The target is the putative HTH-type transcriptional regulator YusO from Planctomycetota.

Target sequence: MPDSQELASVVAEFGKSYARWLRDQLEHTGTTPARARLMMVLKCGGAQKMSRIGEQLSVTPRSVTKLVDGLEREGLVAREPSPHDRRATLVHLTESGERVCKESMLANHAAAAELYDELSERERRDFARVIRKLQQSLTQRGY

Starting antibody Fv, with heavy (HC) and light (LC) chains each numbered sequentially: VH: EVQLQQSGAELVKPGASVKLSCTASGFTFTNYFMHWVKQRPEQGLEWIGRINARNGKTRYDPKFQGKATITADTSSNSAYLQVSSLTSEDTAVYYCARSQPGSAYFAYWGQGTSVTVSS VL: DIQMTQTTSSLSASLGDRVTISCRASQDVTDFLNWYQQKPDGTVKLLIYYVDLLQSGVPSRFSGSGSGTDYSLTISNLEQEDVATYFCQQTYSLPWTFGGGTKLEIK

All structures and binding outcomes here are computational predictions, and none has been measured.

What happens with HC R50M/LC D31G/LC D52E, given that R50 forms a salt bridge with target D117 and both aspartates pair with target K102? The modelled interaction gets much weaker, and no reliable binding arrangement emerges. Lost charge pairing is a plausible cause, though the mutations cannot be judged separately.

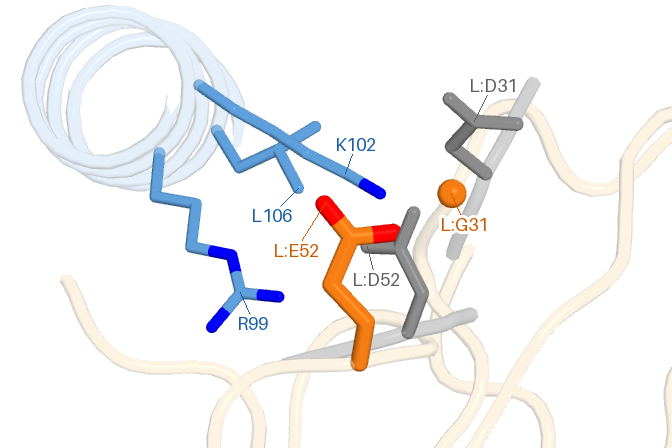
LC D52E and D31G near target R99, K102 and L106, with old side chains gray, new ones orange and target residues blue. Here and below, any dashes link polar atoms that lie close in one sampled model; only those that persist from model to model count as bonds in the text.

How about HC P101E/LC Y50R/LC L94I? P101 grazes target E114, L94 grazes target D117, and Y50 lies against target L106 while its backbone hydrogen-bonds to target K102. The combination is predicted to be severely damaging, leaving no dependable model of the complex. The new charges may be repelled by target E114 and K102.

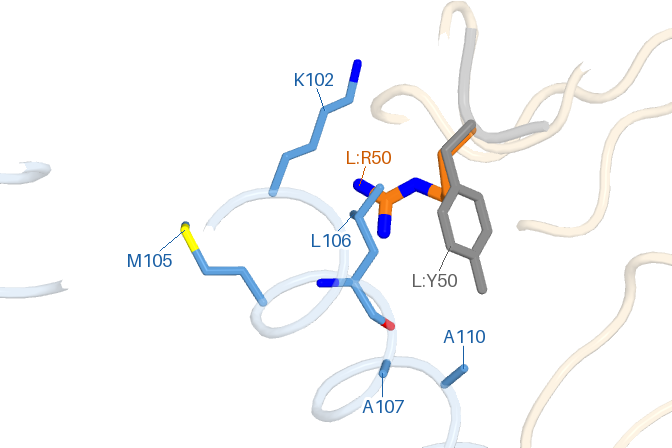
LC Y50R, overlaid on the earlier pose, near target K102, L106 and A110.

LC Y92 rests against target H109, so what does removing its hydroxyl with Y92F do? The prediction is essentially unchanged. Phenylalanine keeps the contact, suggesting that the hydroxyl adds little. The starting design remains the current lead.

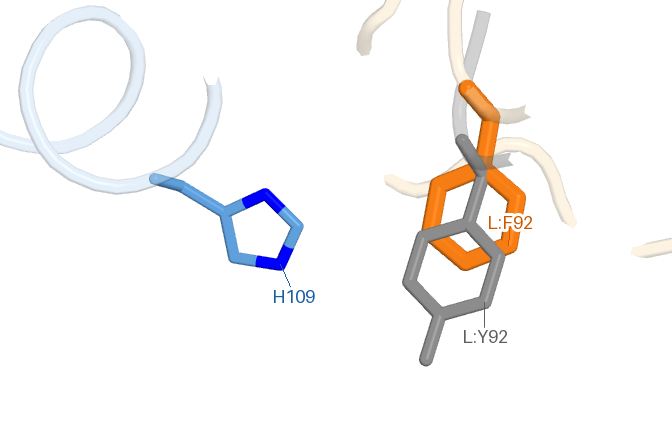
LC Y92F beside target H109.

What of HC R54K, where the arginine has no stable contact with the target? The mutation is predicted to be tolerated, without a gain. Lysine also finds no steady partner, so swapping these positive side chains probably leaves the interface undisturbed.

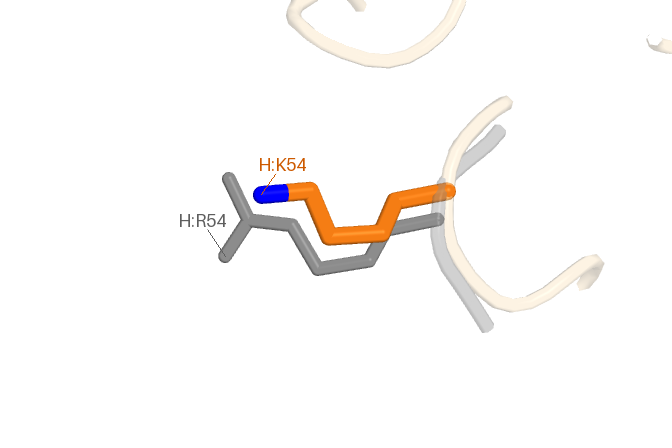
HC R54K, with no target residue close enough to draw.

LC V51 only brushes target K102; how does V51E fare? It is expected to enhance affinity, and it enters the current lead. Glutamate forms a salt bridge with K102, joining LC D31 and D52 around that lysine. Turning a marginal hydrophobic contact into a charge pair likely explains the gain.

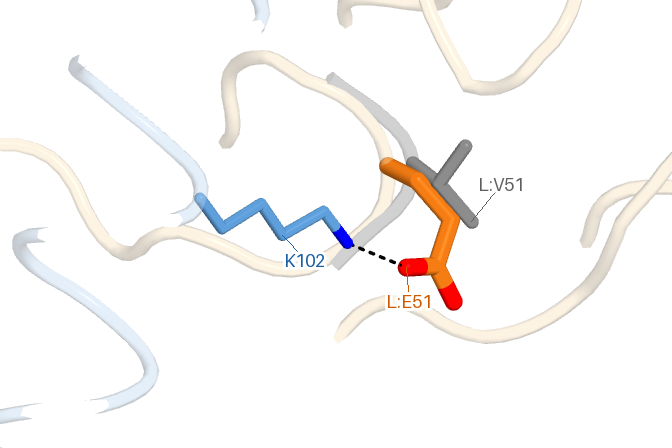
LC V51E beside target K102.

What follows from HC R50N/HC P101Y/LC E51W, when R50 pairs with target D117, P101 skims target E114 and E51 pairs with target K102? This variant comes out far behind in the prediction, with no trustworthy placement on the target. Losing charged partners while adding bulky rings could be responsible, but no single mutation can be blamed.

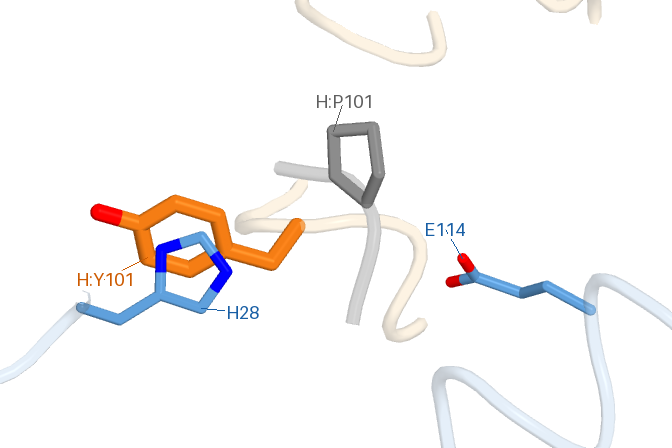
HC P101Y, overlaid on the earlier pose, near target H28 and E114.

LC W96 makes no lasting contact with the target, so what should W96L do? It is predicted to diminish binding. Leucine makes no steady contact either, but the antibody shifts. HC F33 and G102 lose their hold on target E114, and HC R59 stops packing against target D117. New contacts, including a hydrogen bond from HC K57 to the D117 backbone, apparently fail to compensate. Tryptophan may support the binding loops from behind.

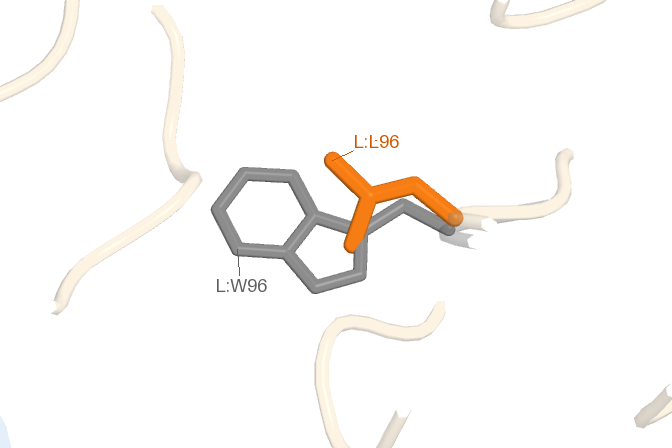
LC W96L, with the old binder overlaid on the new pose and no target residue close enough to draw.

Where does HC P101L/LC Y49M/LC Y92W take us? In the current lead, P101 and Y92 lightly touch target E114 and H109, respectively, while Y49 packs against and hydrogen-bonds to target E103. The set is expected to reduce affinity sharply. L101 only skims target Q25 and E114, and M49 loses the hydrogen bond and most contact with E103, although W92 settles against H109 and HC Y105 gains a bond to E103. Packing also loosens between HC R59 and target D117, and between LC D31 and target K102. Losing Y49 may contribute, but this round does not isolate it.

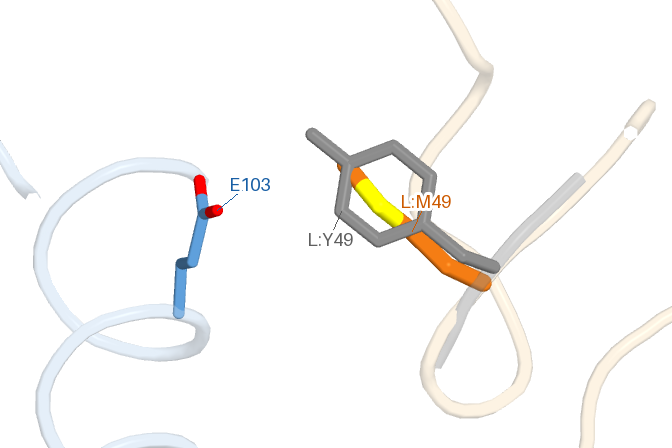
LC Y49M beside target E103.

LC F32 lies across target L106 and H109; what is the effect of F32L? The modelled interaction gets weaker. Leucine retains L106 but loses H109, so the broad aromatic ring seems necessary to span the patch.

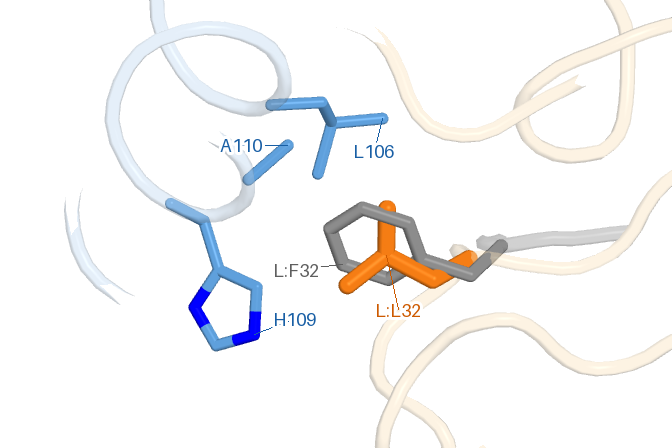
LC F32L near target L106, H109 and A110.

What does LC L94I do by itself, at a residue that just reaches target D117? Predicted binding holds steady. Isoleucine makes the same faint contact, which suggests that this mutation was not the main trouble in the second round.

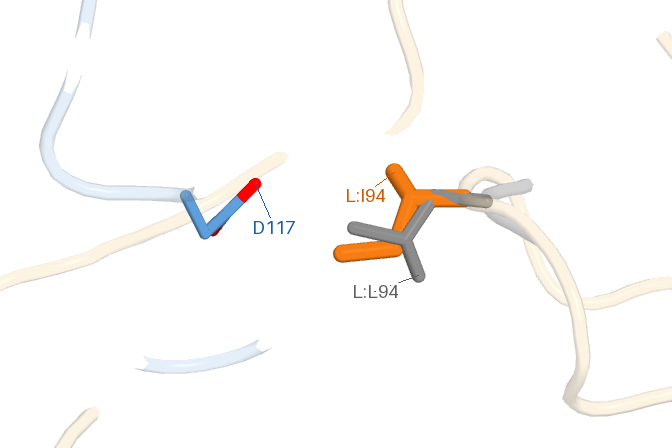
LC L94I beside target D117.

HC R59 packs against target D117 and forms a salt bridge with it, while sitting near target R124. Which way does R59I go? It is predicted to be advantageous and is carried forward. Isoleucine gives up the salt bridge but keeps the packing, and LC L94 now presses against D117 too. Relief from repulsion by R124 probably helps, especially since HC R50 is still there to pair with D117.

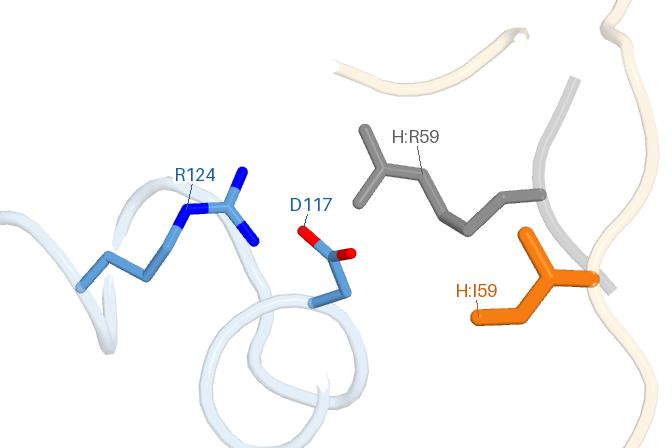
HC R59I near target D117 and R124.

LC L53 sits against target R99 and E103, so what comes of L53F? The prediction is level with the current lead, which keeps leucine. The ring adds contact with target K102, and LC D52 gains a salt bridge and a backbone hydrogen bond to R99, but LC Y50 loses its backbone bond to K102. These changes may cancel.

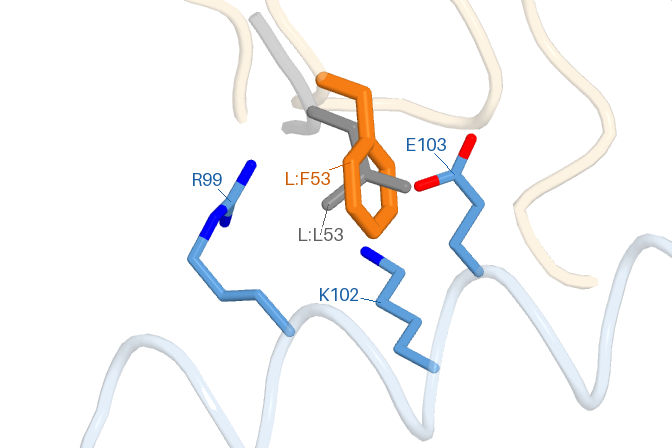
LC L53F near target R99, K102 and E103.

What should we expect from HC R54Q/Q100R/S103E, when Q100 leans on target H28 and the other two have no steady target partner? The trio is predicted to boost binding and becomes part of the current lead. Q54 stays unengaged, HC R100 and E103 only graze target E114, and HC P101 now nestles against target W21. A subtly reshaped CDR-H3 loop could account for this, but the contacts do not show which mutation helps.

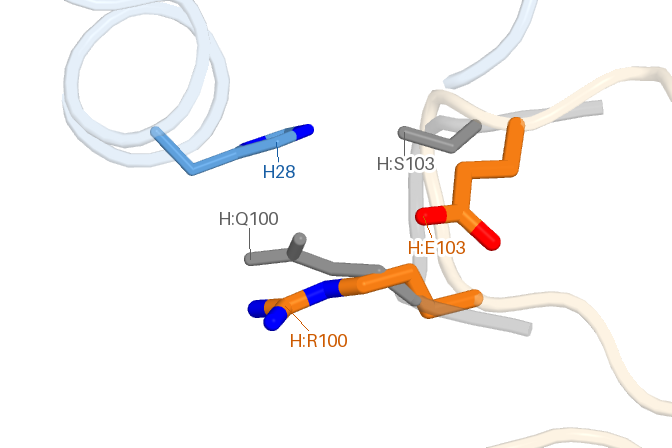
HC Q100R and S103E near target H28.

What does LC Y50K do to a position that lies against target L106 and hydrogen-bonds to target K102 through its backbone? The modelled interaction gets far weaker. Lysine keeps both contacts, so they do not explain the drop. Perhaps an uncharged ring covers this largely nonpolar patch better than a flexible, charged side chain, which would also fit the earlier result with arginine.

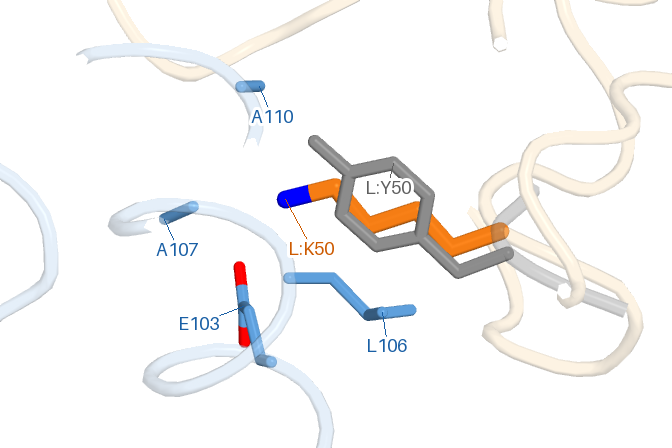
LC Y50K near target E103, L106, A107 and A110.

How does HC R50K/HC N52D/LC Y50D compare? R50 pairs with target D117, N52 brushes target E118, and Y50 holds target K102 and L106. The variant is predicted to be highly damaging, and no convincing complex is found. Y50 again gives way to a charged residue, and HC D52 may repel E118, though their individual effects are unknown.

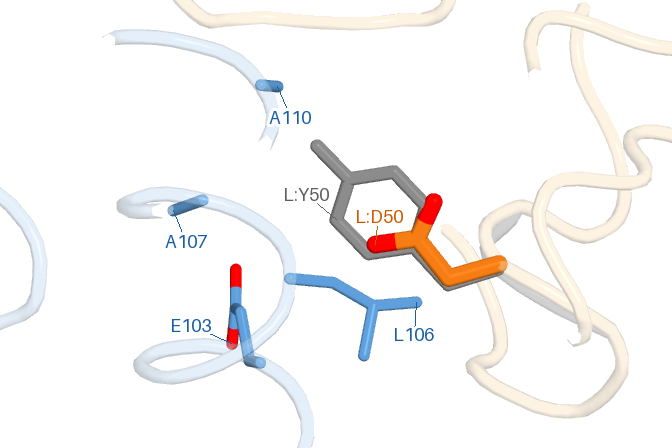
LC Y50D, overlaid on the earlier pose, near target E103, L106 and A110.

LC T30 is at the edge of target L106's reach; what does T30M change? Expected affinity stays about the same, and threonine is retained. Methionine touches L106 just as lightly, so its extra length seems to buy nothing.

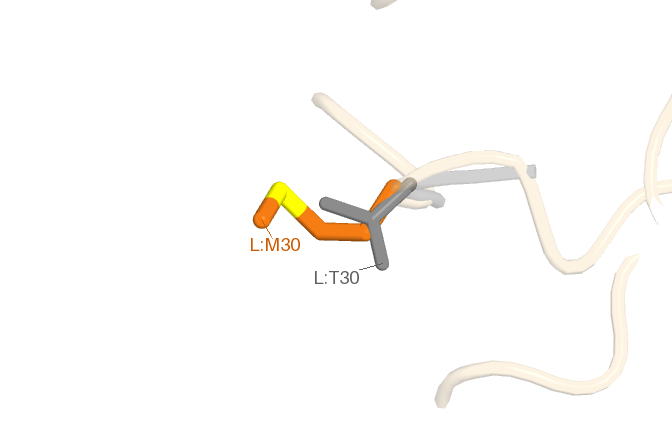
LC T30M, with no target residue close enough to draw.

What about HC E103K/HC A104I/LC L94R, where HC E103 skims target E114, A104 skims target A110 and L94 packs against target D117? It comes out well behind in the prediction. K103 forms a salt bridge with target E103, I104 packs against A110, and R94 pairs with D117 but approaches target R124. Meanwhile, packing is lost between HC K57 and target E118, HC P101 and target W21, and LC F32 and target A110. Crowding and repulsion may together outweigh the new salt bridges.

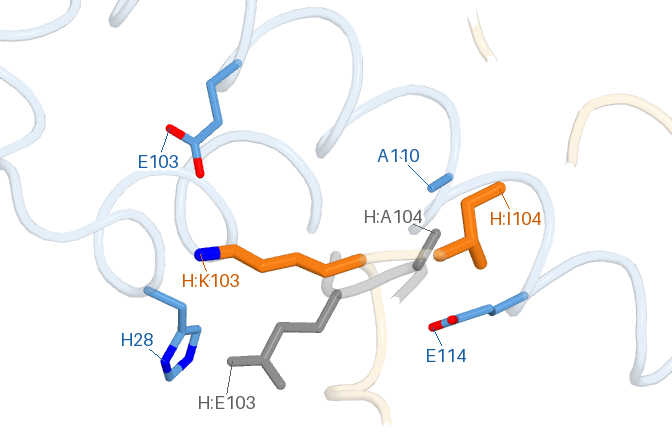
HC E103K and A104I near target H28, E103, A110 and E114.

The best design overall carries LC V51E and HC R54Q/R59I/Q100R/S103E. It comes out far ahead of the start in the prediction, with a confidently modelled interface.

Final sequence: VH: EVQLQQSGAELVKPGASVKLSCTASGFTFTNYFMHWVKQRPEQGLEWIGRINAQNGKTIYDPKFQGKATITADTSSNSAYLQVSSLTSEDTAVYYCARSRPGEAYFAYWGQGTSVTVSS VL: DIQMTQTTSSLSASLGDRVTISCRASQDVTDFLNWYQQKPDGTVKLLIYYEDLLQSGVPSRFSGSGSGTDYSLTISNLEQEDVATYFCQQTYSLPWTFGGGTKLEIK

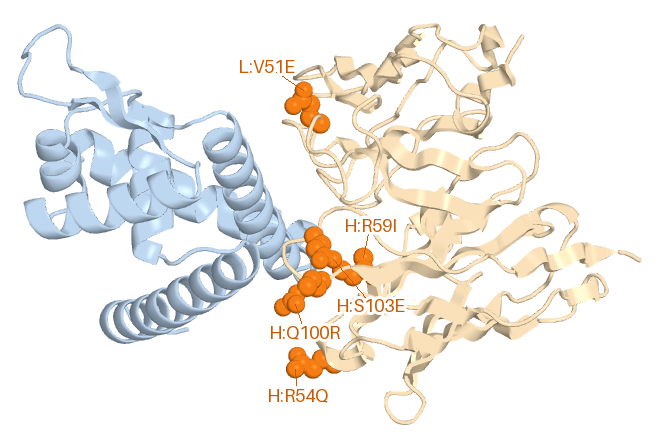
The final complex, with the target pale blue, the binder pale orange and the side chains that differ from the start as orange spheres.

What, then, does this helical surface want from a binder? The predictions favor acidic side chains around target K102, supplied by LC D31, E51 and D52. They favor aromatic rings over target L106, H109 and A110, from LC F32 and Y50. Beside these, LC Y49 hydrogen-bonds to target E103, and LC L53 covers target R99 and E103.

At target D117, the favored arrangement is a salt bridge from HC R50 with nonpolar packing from HC I59 and LC L94, although R50 was only ever changed alongside other residues. HC K57 holds target E118, the HC G102 backbone bonds to target E114, and HC P101 fits against target W21 and Q25.

The predictions argue against positive charge near target R124, a charged residue at LC position 50, and shrinking LC F32 or W96 to leucine, even though W96 has no steady target contact of its own.